Mutating a nanobody against a T5 Orf172 domain protein from Trichomonas vaginalis

The target is the bacteriophage T5 Orf172 DNA-binding domain-containing protein of Trichomonas vaginalis, possibly just one domain of it.

Target sequence: MISVRFYGTTAYLIDKSLIPIVLLWLDPVVGYNFITYGSFDSERCSEGLLYIVQKPKDFNTKRYKIGRTYNITQRYDSTVNRVKVVFVNDMRAAETELLEKFEKMYGAPTKGKETFEVDEIDKAIKLFDEVAEKYM

Starting nanobody: QVQLVESGGGLVQPGRSLRLSCAASGYTYYNNLMAWYRQAPGKQRELVASINIEGGIYYADSVKGRFTISRDNGKNTVYLQMNSLKPEDTAVYYCNVNPPSYWGQGTQVTVSS

In silico complex, binder last:
Amino acid sequence: MISVRFYGTTAYLIDKSLIPIVLLWLDPVVGYNFITYGSFDSERCSEGLLYIVQKPKDFNTKRYKIGRTYNITQRYDSTVNRVKVVFVNDMRAAETELLEKFEKMYGAPTKGKETFEVDEIDKAIKLFDEVAEKYM
Amino acid sequence: QVQLVESGGGLVQPGRSLRLSCAASGYTYYNNLMAWYRQAPGKQRELVASINIEGGIYYADSVKGRFTISRDNGKNTVYLQMNSLKPEDTAVYYCNVNPPSYWGQGTQVTVSS
């Protein structure tokens, strides 16, 4: 028997297979996506990964991609350089602030992408860490 | 001071093999990518192969199945095993580590009859 506590309410579960049902009760979109895909829906779940990556086509350039994801290995294959990846409690808010600050510092990204021309990557990593810390 | 030192280049006949090595001293960023590039006369420098700290590998299509990249993370050293060499593999081969990007001086590989 498993007990789950949420907002001061305790539920007693006979089996771990009931966890998706409890998630449906707490947040139906999150619970539905967990049952369907084995993960939380990005629109409702706030937790996730914030990243700086570089794809092979951009190696040895100043172009870096900034973003958020629930699963970095599913989002990007193993050929990608994962310069920085951190877990944050509110990845949408964290990404929004990060993109705003990168745009101020490095100019507008490419249309439809979060790719920036970064002059000094160690300064960009420092900025990334400063933003991410607010949402840890 | 970061220094990259390549070795292992030379002149070989088509179909033969060479093994390149590159040690990166003074480089300290953990989440790094080590790579081999090459530049033939009159051409732009091109990515041949890369390997990240987790061991994830990329190969250019022109070398897949013939070249093997590997790294020793304890020595900050990257290797390129080049098998079944062709005349079109003739180039200066450069070692690279990133970020930030640092380059070696290059080692000449010549594949000729």

Residues are numbered sequentially along each chain, without an antibody numbering scheme. All structures and binding effects here are computed, not measured.

The starting nanobody uses all three CDR loops and some framework. In CDR1, Tyr29 hydrogen-bonds to the backbone of target Val83 and rests on target Ile125. Binder Leu33, Leu47 and Ser50 gather around target Phe59, while Tyr37, Ser101 and Trp103 meet target Asn60. In CDR2, Asn52 hydrogen-bonds to the backbone of target Ser78 and Val80, and Tyr58 lies against target Pro56 and Thr79. In CDR3, Pro99 covers target Val83 and Ile121.

Mutations are always in the binder. Each mutant is built from, and compared with, the template: the best design so far.

1. Do Tyr29 to Arg and Pro100 to Tyr improve, impair or maintain binding? Result: They likely impair it greatly. No reliable complex emerges. Tyr29 anchors CDR1 at target Val83 and Ile125, where a charged arginine may fit poorly, while Pro100 only grazes target Ile121. Either mutation could be responsible.

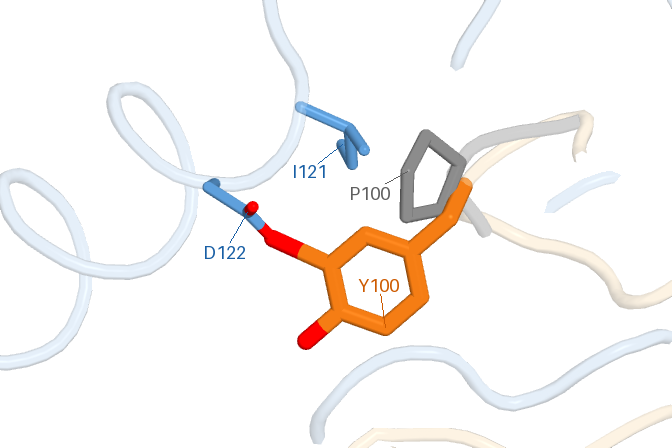
Pro100 to Tyr near target Ile121 and Asp122, with the old side chain gray, the new one orange and target residues blue. Only one of the repeated predictions is pictured each time, with dashes for its possible hydrogen bonds; the discussion ignores those that don't recur across predictions.

2. Briefly, what do Ser50 to Asp and Gly56 to Val do to binding? Result: They are predicted to impair it severely. The mutant has no dependable placement. Aspartate would put a charge against the ring of target Phe59, and valine adds bulk where glycine skims target Ser78. Both are plausible causes.

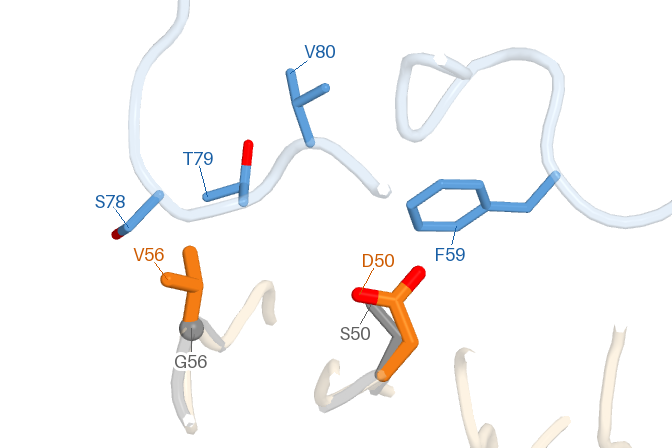
Ser50 to Asp and Gly56 to Val, overlaid on the template's pose, with target Phe59 and Ser78 to Val80.

3. What is the binding consequence of Asn31 to Ser with Leu33 to Trp? Result: Greatly reduced predicted binding. The docking becomes uncertain. Leu33 fits against target Phe59 and Asn81, where tryptophan may be too large, but the change at Asn31, lightly touching target Asn81 to Val83, could also matter.

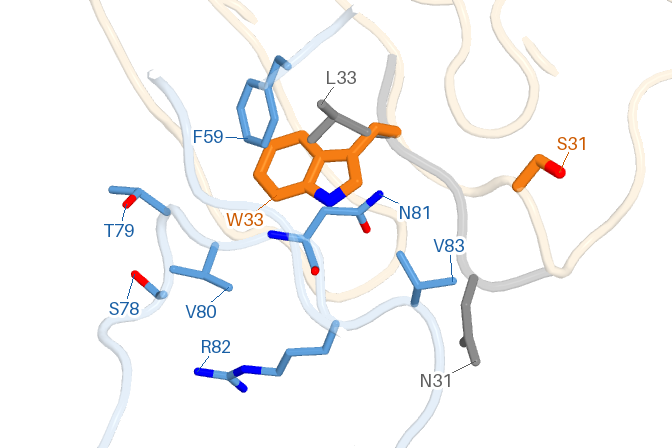
Leu33 to Trp and Asn31 to Ser, overlaid on the template's pose, with target Phe59 and Ser78 to Val83.

4. Does Asn31 to Phe improve, impair or maintain binding? Result: It likely impairs it greatly. This mutation alone leaves no credible pose. Asparagine only brushes the target's Asn81 to Val83 strand, yet its size or polarity apparently suits the spot better than a large nonpolar ring.

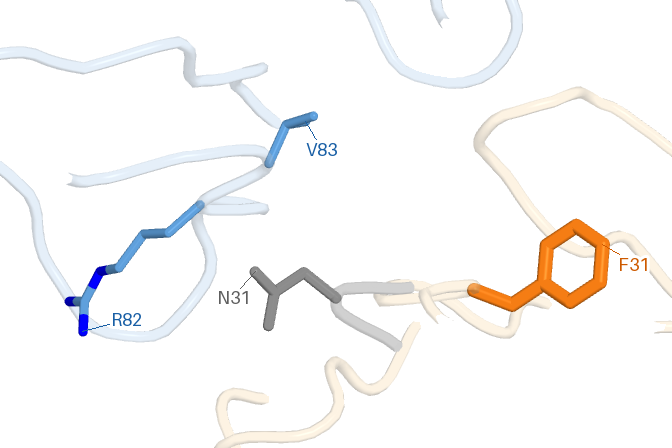
Asn31 to Phe, overlaid on the template's pose, with target Arg82 and Val83.

5. In short, how do Tyr30 to Phe and Asn52 to Thr affect binding? Result: They are predicted to improve it. Neither residue at position 30 makes lasting target contact. Thr52 gives up asparagine's backbone hydrogen bonds and only brushes target Ser78 to Asn81, while binder Leu47 leaves target Phe59. These losses do not explain the gain. Both mutations enter the template.

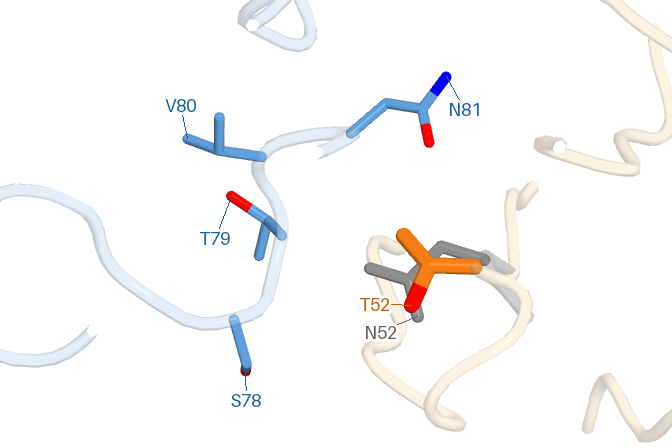
Asn52 to Thr beside target Ser78, Thr79, Val80 and Asn81.

6. What follows for binding from Ile57 to Ala with Tyr58 to Phe? Result: Enhanced predicted binding. Phe58 keeps tyrosine's contacts with target Pro56 and Thr79, and Ala57 grazes Thr79 but no longer Ser78. Binder Thr52 now hydrogen-bonds to the target's Ser78 backbone and rests on Thr79, and binder Glu54 forms a salt bridge with target Arg82. The pair may let CDR2 settle closer, and both are carried forward.

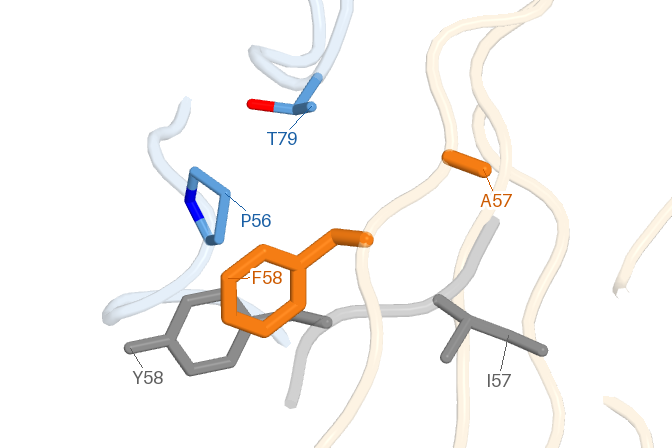
Tyr58 to Phe and Ile57 to Ala beside target Pro56 and Thr79.

7. Would Phe30 to Trp and Ser50 to Ile improve, impair or maintain binding? Result: They likely impair it greatly. No trustworthy arrangement remains. Phe30 has no regular target partner, whereas Ser50 meets target Phe59. With both aspartate and isoleucine faring badly, space there may be tight, though neither is tested alone.

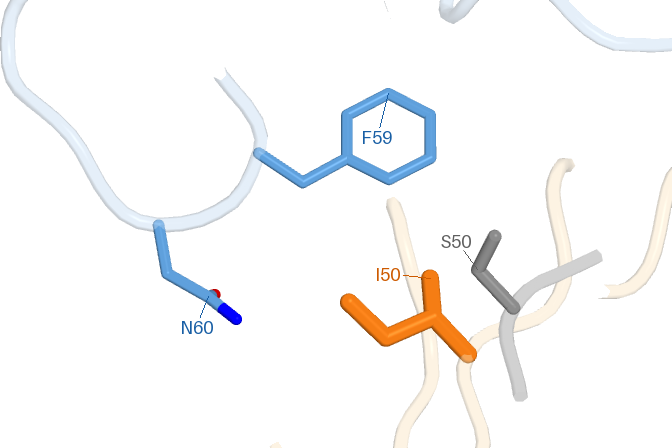
Ser50 to Ile near target Phe59 and Asn60.

8. Briefly, what about Phe30 to Val and Pro99 to Leu? Result: They are predicted to impair binding. Position 30 still lacks stable contact. Leu99 keeps proline's contact with target Ile121 and adds Tyr64 and Val83, and hydrogen bonds form to target Asn60. However, binder Tyr29 loses target Val83 and Ile125, and binder Asn31 loses Val83. Dislodging CDR1 may outweigh the gains.

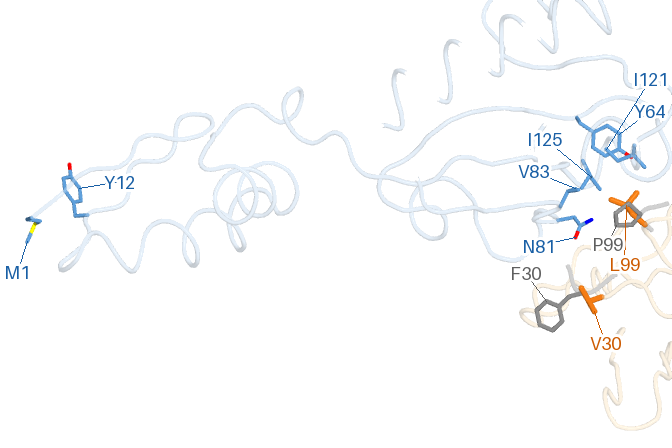
Pro99 to Leu and Phe30 to Val, with target residues including Tyr64, Val83, Ile121 and Ile125.

9. What is the binding consequence of Tyr29 to Ser with Phe58 to Tyr? Result: Reduced predicted binding. Tyr58 retains the contacts with target Pro56 and Thr79. Serine, probably too short, loses Tyr29's hold on target Val83 and Ile125, and binder Asn31 also leaves Val83. New hydrogen bonds to target Asn60 do not compensate. Position 29 is the likelier cause, though it is not isolated.

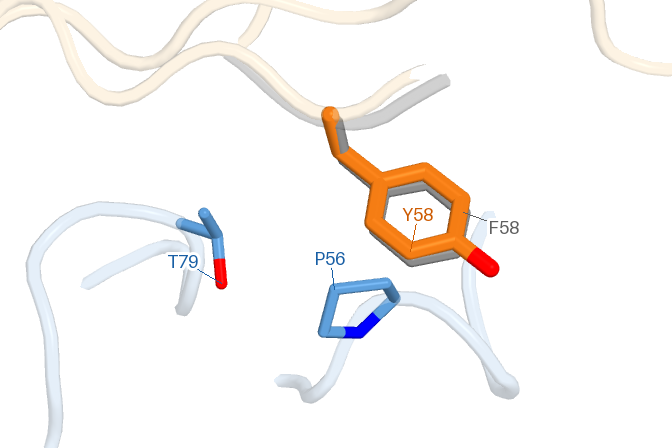
Phe58 to Tyr beside target Pro56 and Thr79.

10. Does Pro100 to Ser improve, impair or maintain binding? Result: It likely impairs it. Proline's packing against target Asp122 becomes a hydrogen bond, and binder Tyr37, Asn96 and Asn98 gain hydrogen bonds to target Asn60. The contacts do not account for the decline; perhaps proline's rigidity helps shape CDR3.

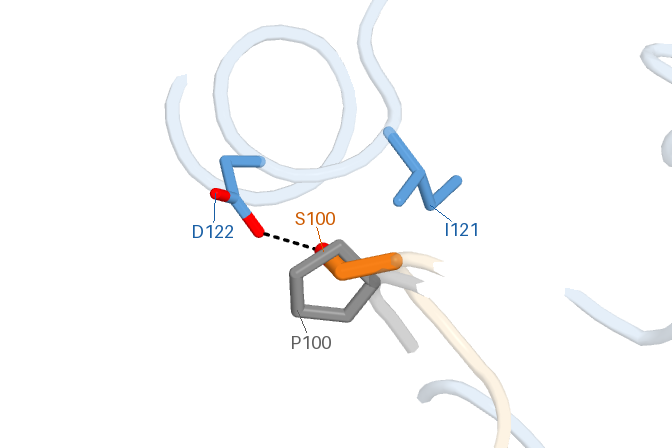
Pro100 to Ser beside target Ile121 and Asp122.

11. In short, how does Phe58 to Leu affect binding? Result: It is predicted to improve it. Leucine still lies against target Pro56 and Thr79, so this patch needs no aromatic ring. Binder Tyr29 gains packing with target Val83, Glu54 with target Arg82, and Asn98 hydrogen-bonds to target Gln54, although Pro100 leaves target Asp122. The smaller nonpolar side chain may allow closer seating. Leu58 joins the template.

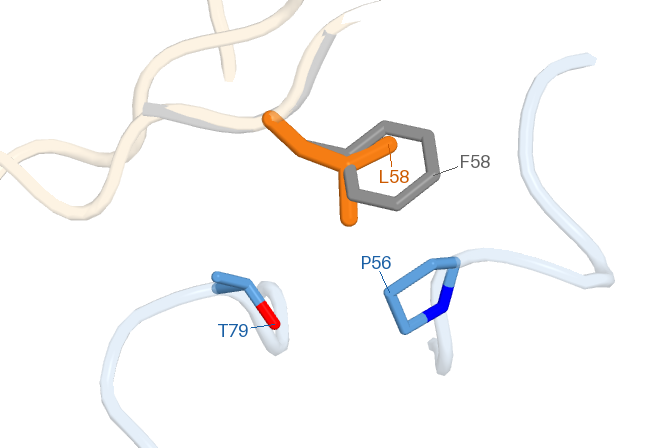
Phe58 to Leu beside target Pro56 and Thr79, with the earlier binder overlaid on the new pose.

12. What follows for binding from Gly55 to Tyr? Result: Reduced predicted binding. Neither residue holds any steady contact with the target, and binder Pro100 returns to target Asp122. The contacts leave this unexplained, though the CDR2 turn may need glycine's backbone freedom.

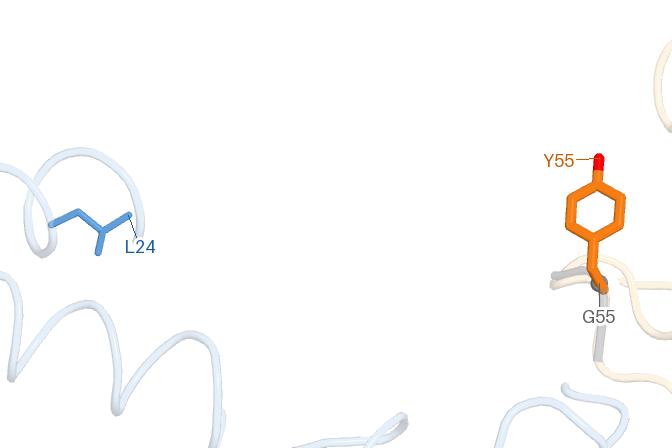
Gly55 to Tyr, shown with target Leu24.

13. Would Asn98 to Asp improve, impair or maintain binding? Result: It likely impairs it greatly. The complex loses any well-defined pose. Asn98 hydrogen-bonds to target Gln54 and Tyr64, and through its backbone to target Asn81. Aspartate has a similar shape, but is charged and lacks the amide's hydrogen-bond donor, which probably upsets this network.

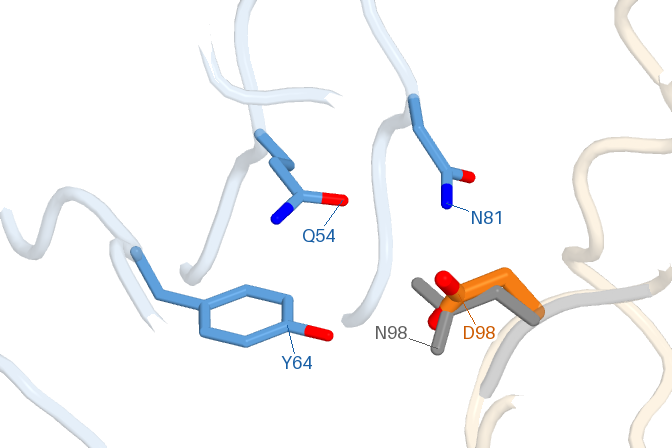
Asn98 to Asp, overlaid on the template's pose, with target Gln54, Tyr64 and Asn81.

14. Briefly, what does Gly56 to Phe do to binding? Result: It is predicted to impair it severely. The mutant cannot be placed with confidence. Glycine skims target Ser78 and Thr79, so a side chain may crowd that loop or distort CDR2, consistent with the earlier valine mutant.

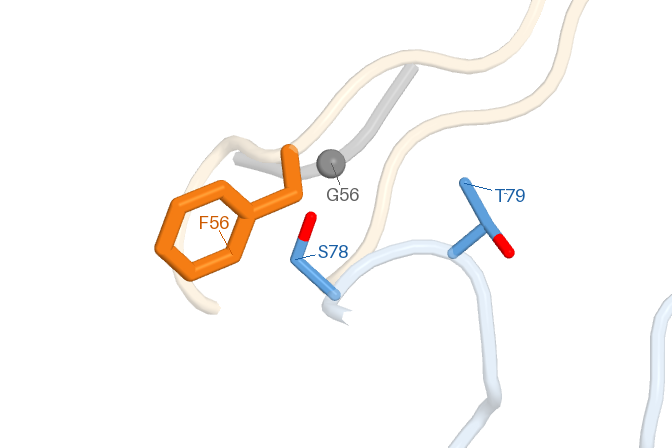
Gly56 to Phe near target Ser78 and Thr79.

15. What is the binding consequence of Tyr29 to Arg with Asn31 to Ser? Result: Greatly reduced predicted binding. Neither new residue keeps a steady contact, so Tyr29's hold on target Val83 and Ile125 disappears along with Asn31's on Val83. A new hydrogen bond from binder Asn32 to the target's Arg82 backbone apparently cannot replace them.

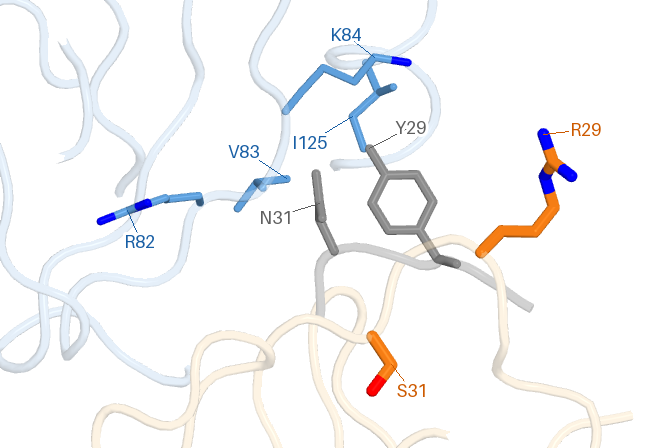
Tyr29 to Arg and Asn31 to Ser, with target Arg82, Val83, Lys84 and Ile125.

The best design is mutant 11, carrying Tyr30 to Phe, Asn52 to Thr, Ile57 to Ala and Tyr58 to Leu. Its interface is confidently modelled, and its predicted binding is far better than the starting nanobody's.

Final sequence: QVQLVESGGGLVQPGRSLRLSCAASGYTYFNNLMAWYRQAPGKQRELVASITIEGGALYADSVKGRFTISRDNGKNTVYLQMNSLKPEDTAVYYCNVNPPSYWGQGTQVTVSS

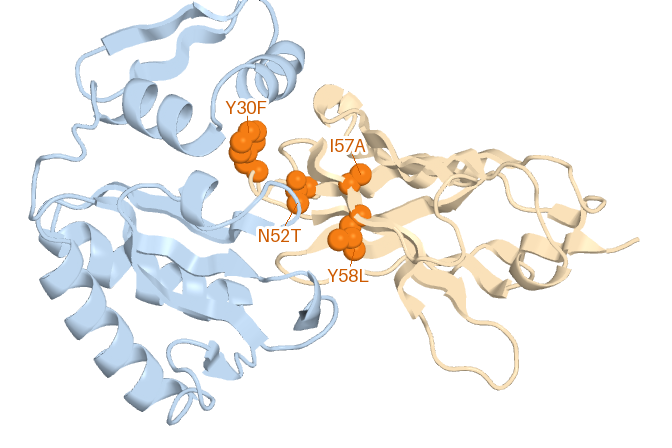
The final complex, with the target pale blue, the binder pale orange and side chains that differ from the start as orange spheres.

What does this target want? The predictions favor covering its nonpolar Val83, Ile121 and Ile125 with binder Tyr29 and Pro99, supported by Asn31. They favor a neutral amide at binder position 98 for target Gln54 and Tyr64. In CDR2, they favor leucine over phenylalanine at 58, against target Pro56 and Thr79, with Thr52 bonding to the target's Ser78 backbone and Glu54 pairing with target Arg82. The best design also keeps Leu33 and small Ser50 on target Phe59, and Tyr37 and Trp103 on target Asn60.

The clearest things to avoid in the binder are aromatic rings at 31, 55 and 56, aspartate at 98 and serine in place of Pro100. Paired mutations also caution against replacing Tyr29 or enlarging positions 33, 50 and 99. Extra hydrogen bonds to target Asn60 do not by themselves signal better predicted binding.